# Designing a nanobody against a Streptomyces oxidase family protein

The target is a pyridoxamine 5'-phosphate oxidase family protein from Streptomyces.

Target sequence: MLRCRSLLSTHEVGRLAVPADSGPVVVPVDYSIVEGGIVFRTAPGTTPAQADGHQVAFEADRIDEAFSEGWSVLVRGPATTVTDPDEVARLEEQAYSAPWAGGRRDLWLRIEPVAVTGRRITVA

Starting nanobody, numbered sequentially along the chain: QLQLVESGGGLVQAGGSMRLSCAASGTILLYAVGWHRQAPGKQRELVAKIFPDDIDYDDSVKGRFTISRDNTKNTVYLQMNSLKVEDTAVYYCAATNVLNPGDTYWGQGTQVTVSS

This is the structural model for those sequences.
């Protein structure tokens, strides 16, 4: 009997759309919701880090295959790097943190939602 | 983290109207917000739920109740028209983060009493 692996997810994963020279790039990010914002951790020089200072789009969804339904949520808003040490400390307490970063300094980015759209997915 | 406060309940005659409000302590942009009710001796039941692009109603209230939201005030409303004695219950506001579906917050409830 096969185990359902989807029941074992410990992270929420979304898709971040970042403007780039040749058009938008979409990358996965592990995200958390803190104080009404979407936060994620990345390393300097990565595509997610390039979101700093831009209006971005962020999408997450969940499909419940047992009931043939789900939802998709699209969030748009500015992304900024979190630099205030008190805010960083709160993020490290409240959000998922993986201090296993190979000695590199980690950046926290926050997306402030200014527009949210969503649709329910129903399989007929 | 998110606190919800219901208001607007009270006594009303059958056939009357009443508007409930659910005020949140922070932004509700990322939340699906719903109204539940619990009559004495009964289980709590969903009445209406609103997400920015989707609204669901229980069949027993369709055409009589209207849910709406004001994101600038972080408030969700339940307009209740053509009230019946059977609508008598404590009405609770609940908010579920759509990006973290396990996070649900509840208000303390407001009593609605419909007299014949």

Every structure and binding outcome here is a computer model's prediction, not a measurement.

## 1. Leu30Arg

Q: The binder's Leu30, in CDR1, rests against the target's Ile33, Pro113 and Val116. What does Leu30Arg do?

A: It comes out far behind the starting design in the prediction, with no reliable bound pose. These target residues are nonpolar, so burying a charge among them is probably costly.

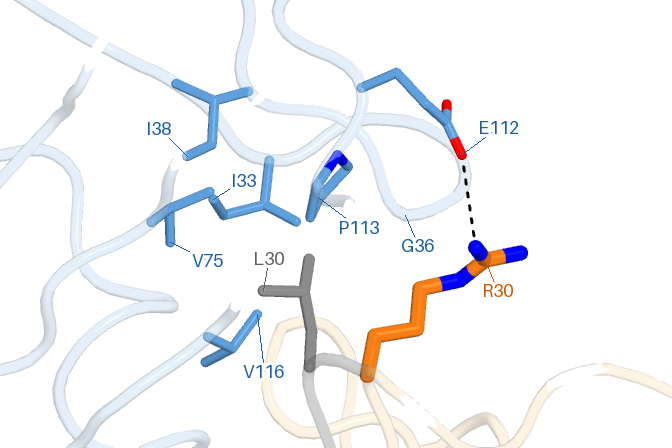
Leu30Arg, with the old side chain in gray, the new one in orange, and target residues including Ile33, Pro113 and Val116 in blue. These views use one predicted model apiece and draw its polar contacts as dashes; some don't hold up in repeat predictions, and the text doesn't count them.

## 2. Phe51Leu

Q: Phe51, in CDR2, lies over the target's Val73 and Gly118. How does Phe51Leu fare?

A: The replacement is computed to be unfavorable, and the binder's placement becomes uncertain. Leucine is hydrophobic too, but a flat ring may better cover a strand where glycine offers no side chain.

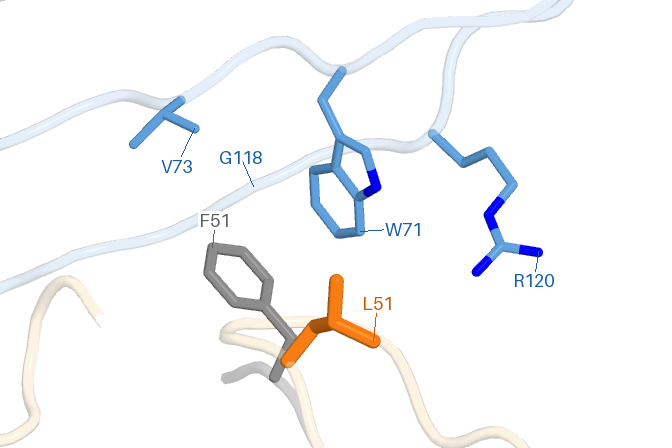
Phe51Leu beside target residues Trp71, Val73, Gly118 and Arg120.

## 3. Asp53Gly + Leu99Thr

Q: Asp53, in CDR2, touches the target's Thr117 and Gly118, hydrogen bonding to the latter's backbone. Leu99, in CDR3, sits among the target's Tyr31, Ile33, Ile38, Phe58 and Val73, with a backbone hydrogen bond to Tyr31. What follows from Asp53Gly + Leu99Thr?

A: The variant falls behind in the prediction and has no dependable pose. Glycine removes a hydrogen-bonding side chain, while threonine brings less nonpolar bulk to a hydrophobic pocket. Either could be responsible.

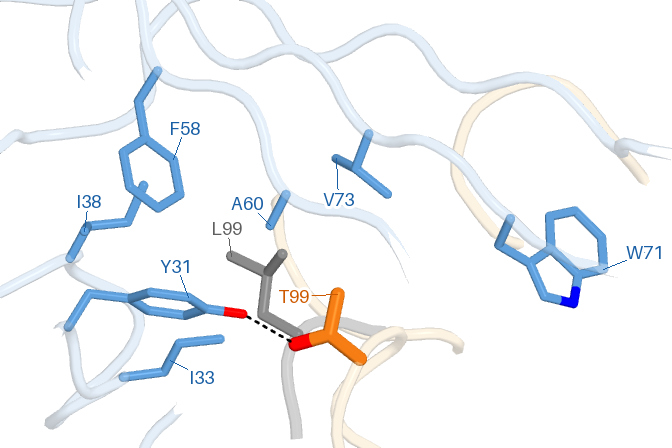
Leu99Thr among target residues including Tyr31, Ile33, Ile38, Phe58 and Val73.

## 4. Leu29Tyr

Q: Leu29, in CDR1, leans on the target's Pro113 and Val116. How does Leu29Tyr compare?

A: It is computed to be unfavorable, so the starting design remains the parent sequence. No clear pose emerges, and the original contacts do not explain the loss.

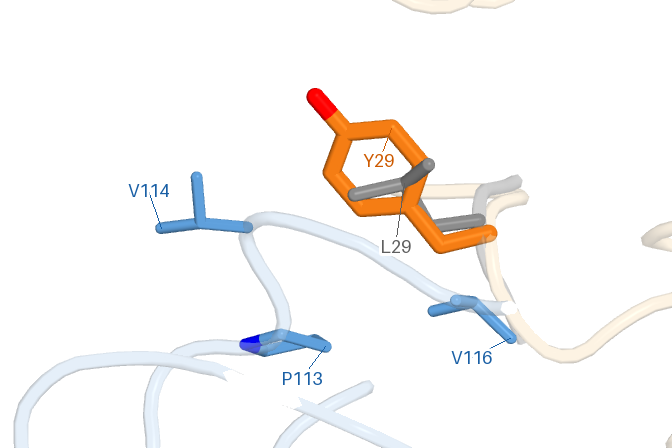
Leu29Tyr near target residues Pro113, Val114 and Val116.

## 5. Pro52Ala

Q: Pro52, in CDR2, meets the target's Val116. What is the effect of Pro52Ala?

A: This variant comes out ahead in the prediction and becomes the parent sequence. Ala52 only grazes the target's Val116, Thr117 and Gly118, but the binder's Phe51 now reaches target Val116, and its Asp54 reaches target Trp71. In exchange, binder Asp53 loses its Thr117 contact and Gly118 hydrogen bond, and binder Leu99 leaves target Ile38. Removing proline's rigid ring may let the loop settle differently.

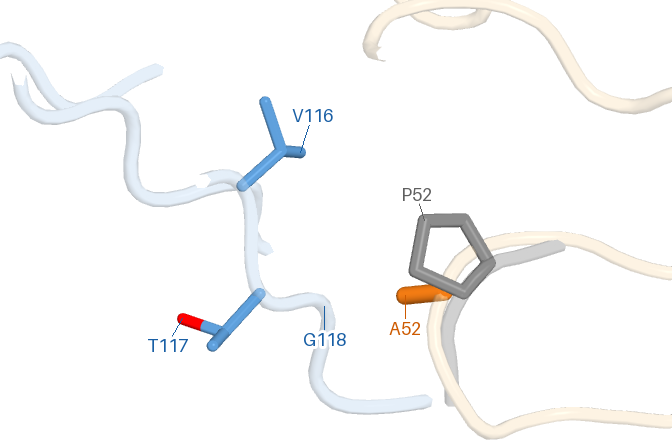
Pro52Ala alongside target residues Val116, Thr117 and Gly118.

## 6. Leu99Tyr

Q: The binder's Leu99 now nestles among the target's Tyr31, Ile33, Ala60 and Val73. What happens with Leu99Tyr?

A: The replacement is computed to be strongly unfavorable, and the binder cannot be placed with confidence. A long, rigid ring with a polar tip probably fits this pocket less well than leucine does.

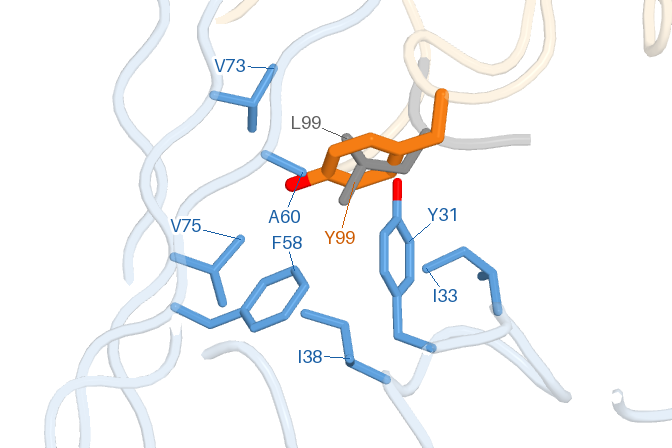
Leu99Tyr with target residues including Tyr31, Ile33, Ala60 and Val73.

## 7. Leu99Tyr + Asp103Gly

Q: In CDR3, Leu99 occupies that same pocket, while Asp103 has no consistent target partner. What about Leu99Tyr + Asp103Gly?

A: The pair lands far behind the parent sequence in the prediction, without a trustworthy pose. Tyrosine alone causes a large loss, so it is the likely cause here, and glycine offers no rescue.

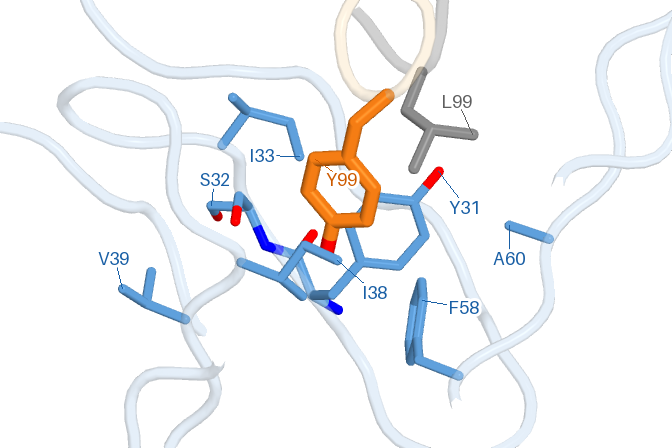
Leu99Tyr, overlaid on the parent's pose, with target residues including Tyr31, Ile33, Ile38 and Phe58.

## 8. Ala32Glu + Asp56Glu

Q: Neither Ala32 in CDR1 nor Asp56 in CDR2 keeps a stable target contact in the parent sequence. What does Ala32Glu + Asp56Glu bring?

A: The pair is computed to be favorable, and both replacements are carried forward. Glu32 forms a salt bridge with the target's Arg120, which Glu56 just brushes. Long acidic side chains plausibly reach this positive charge more easily, though neither replacement is tested alone.

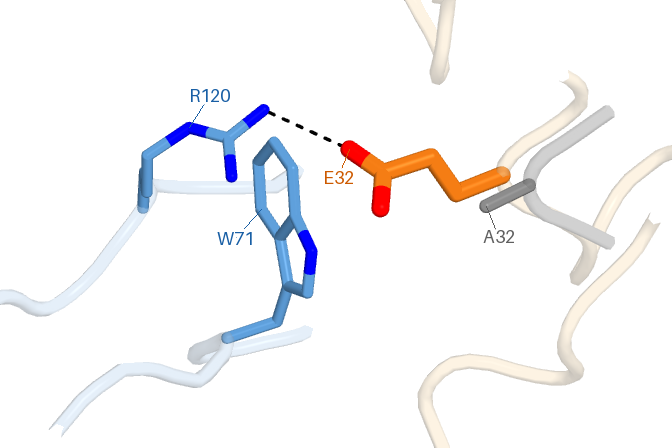
Ala32Glu with target residues Trp71 and Arg120.

## 9. Phe51Leu + Asn100Ser

Q: The binder's Phe51 now covers the target's Trp71, Val73 and Val116, and Asn100, in CDR3, touches target Ile33. Where does Phe51Leu + Asn100Ser stand?

A: It trails the parent sequence by a wide margin in the prediction, and its pose is unresolved. Losing the ring probably contributes, since Phe51Leu alone is unfavorable in the starting design. Serine's share is unknown.

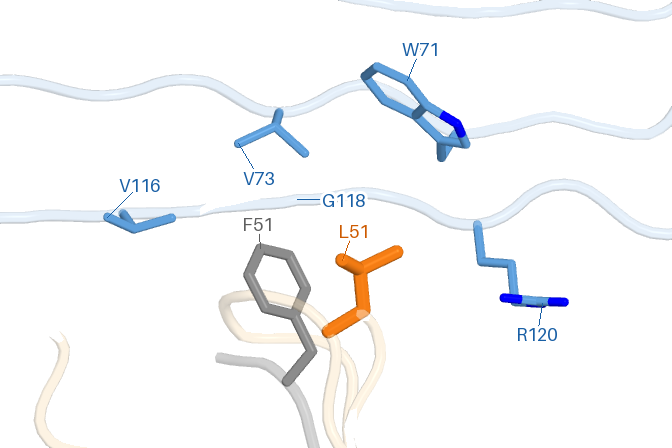
Phe51Leu facing target residues including Trp71, Val73 and Val116.

## 10. Leu29Lys

Q: The binder's Leu29 contacts the target's Pro113, Val114 and Val116. What does Leu29Lys change?

A: The prediction is about level, and the parent sequence is kept. Lys29 stays against target Pro113 and hydrogen bonds to its backbone. Meanwhile, binder Leu30 picks up target Ile33, and binder Glu32 picks up target Trp71. These gains may offset the lost valine contacts.

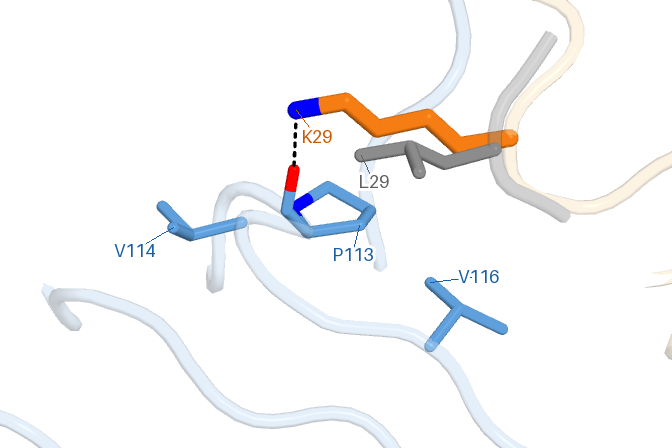
Leu29Lys next to target residues Pro113, Val114 and Val116.

## 11. Leu30His + Asp54Phe

Q: The binder's Leu30 sits against the target's Ile38, Pro113 and Val116. Asp54, in CDR2, touches target Trp71 and forms a salt bridge with target Arg120. How does Leu30His + Asp54Phe turn out?

A: It is computed to be highly unfavorable, with no convincing bound arrangement. Histidine puts polar atoms on a nonpolar patch, and phenylalanine cannot make the salt bridge. Both may matter, but their effects cannot be separated.

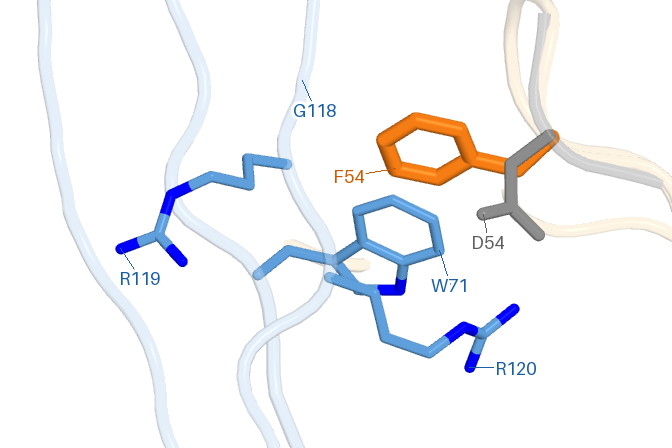
Asp54Phe, overlaid on the parent's pose, with target residues Trp71, Gly118, Arg119 and Arg120.

## 12. Leu29Trp + Asp54Met

Q: The binder's Leu29 lies along target Pro113, Val114 and Val116, while its Asp54 engages target Trp71 and Arg120. What comes of Leu29Trp + Asp54Met?

A: The variant roughly ties in the prediction and is not adopted. The binder shifts, with Trp29 contacting the target's Ile33, Ile38, Val75, Pro113 and Val116 and hydrogen bonding to its Gly36 backbone. Met54 keeps the Trp71 contact without the salt bridge.

Binder Leu30 trades target Pro113 and Val116 for Val73, and binder Phe51 trades target Val116 for Gly118. Tryptophan's broad contacts may compensate for what is given up.

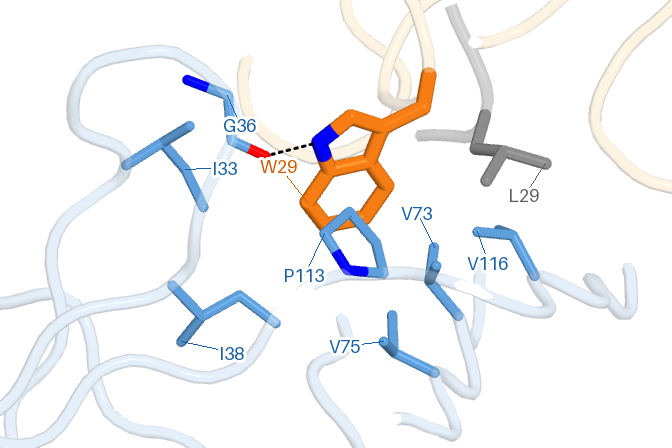
Leu29Trp amid target residues including Ile33, Gly36, Ile38, Val75 and Pro113.

## 13. Ala52Leu

Q: The binder's Ala52 makes only glancing contact with the target's Val116 and Gly118. How does Ala52Leu do?

A: It is computed to be about neutral, so alanine stays. Leu52 lies against target Val116, Thr117 and Gly118, but binder Phe51 loses target Val116 and binder Val98 loses target Val73. The gains and losses appear to cancel.

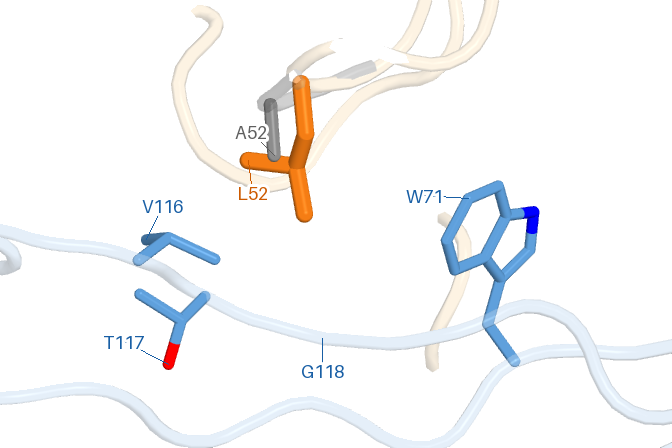
Ala52Leu by target residues Trp71, Val116, Thr117 and Gly118.

## 14. Phe51His

Q: The binder's Phe51 spans the target's Trp71, Val73 and Val116. What is the result of Phe51His?

A: The variant comes out far behind in the prediction, with no well-defined pose. Histidine is aromatic but smaller and more polar. Taken with the leucine variants, this suggests that the site prefers a side chain that is both broad and hydrophobic.

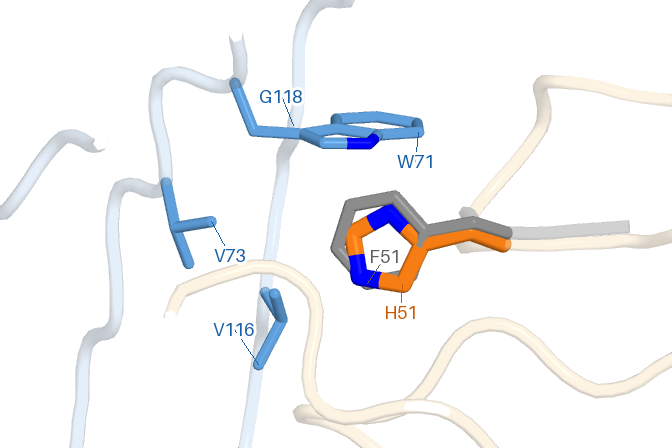
Phe51His with target residues Trp71, Val73, Val116 and Gly118.

## 15. Asn97Leu

Q: Asn97, in CDR3, rests on the target's Ile33. What does Asn97Leu do there?

A: The replacement is computed to be favorable and joins the parent sequence. Leu97 keeps the Ile33 contact, and binder Leu30 now shares it. The salt bridge from binder Glu32 to target Arg120 gives way to one from binder Glu56. Binder Leu99 gains target Asp61 but loses a backbone hydrogen bond to target Arg62, and binder Val98 leaves target Val73. A hydrocarbon probably suits isoleucine better than a polar amide does, though the rearrangements may also contribute.

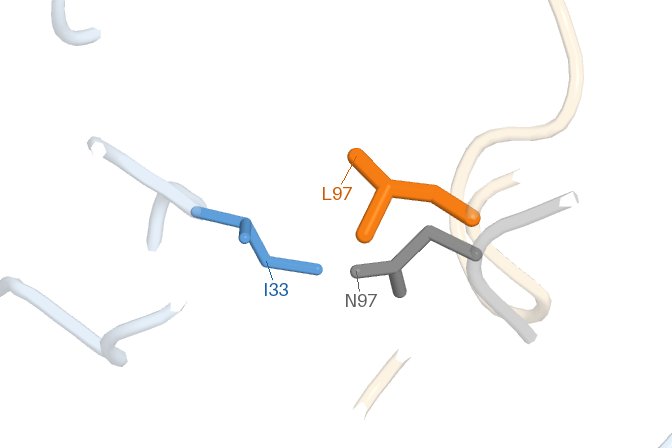
Asn97Leu beside target residue Ile33.

## 16. Ala52Trp

Q: The binder's Ala52 now touches the target's Thr117. How does Ala52Trp fare?

A: It falls far behind in the prediction and is dropped. Trp52 contacts target Val116 and Thr117 and hydrogen bonds to the Val116 backbone, while binder Val98 gains a backbone hydrogen bond to target Arg62. These added contacts do not explain the loss, although so large a ring might strain the loop.

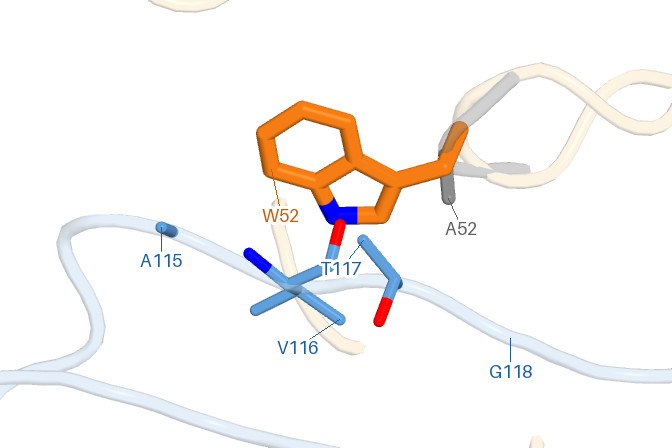
Ala52Trp along target residues Ala115, Val116, Thr117 and Gly118.

## What this target wants from a binder

The best design carries Ala32Glu + Pro52Ala + Asp56Glu + Asn97Leu. It comes out far ahead of the start in the prediction, and its interface is modelled with moderate confidence.

Final sequence: QLQLVESGGGLVQAGGSMRLSCAASGTILLYEVGWHRQAPGKQRELVAKIFADDIEYDDSVKGRFTISRDNTKNTVYLQMNSLKVEDTAVYYCAATLVLNPGDTYWGQGTQVTVSS

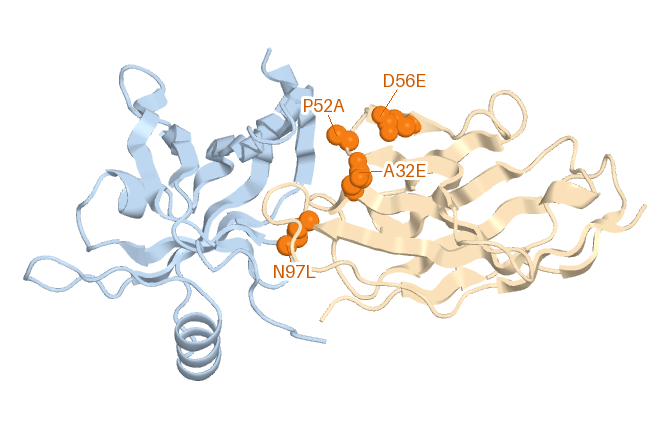
The final complex, with the target in pale blue, the binder in pale orange, and side chains that differ from the start as orange spheres.

The predictions favor a hydrophobic interface drawn from all three binder loops. Leucine at position 30 suits the target's Ile33, Ile38, Pro113 and Val116, and phenylalanine at 51 suits its Trp71, Val73 and Val116. Leucines at 97 and 99 cover target Ile33 and the pocket it forms with Tyr31, Ala60 and Val73.

They also favor acidic side chains near target Arg120. The binder's Asp54 and Glu56 make the final salt bridges, although the benefit of Glu56 is seen only together with Glu32. Binder position 52 does about equally well with alanine or leucine. Position 29 accepts leucine, lysine or, alongside Asp54Met, tryptophan, though tyrosine is unfavorable in the starting design.

The predictions argue against arginine at binder position 30, leucine or histidine at 51, tyrosine at 99, and proline or especially tryptophan at 52. They favor side chains matched to each patch in shape and polarity over those that simply add contacts.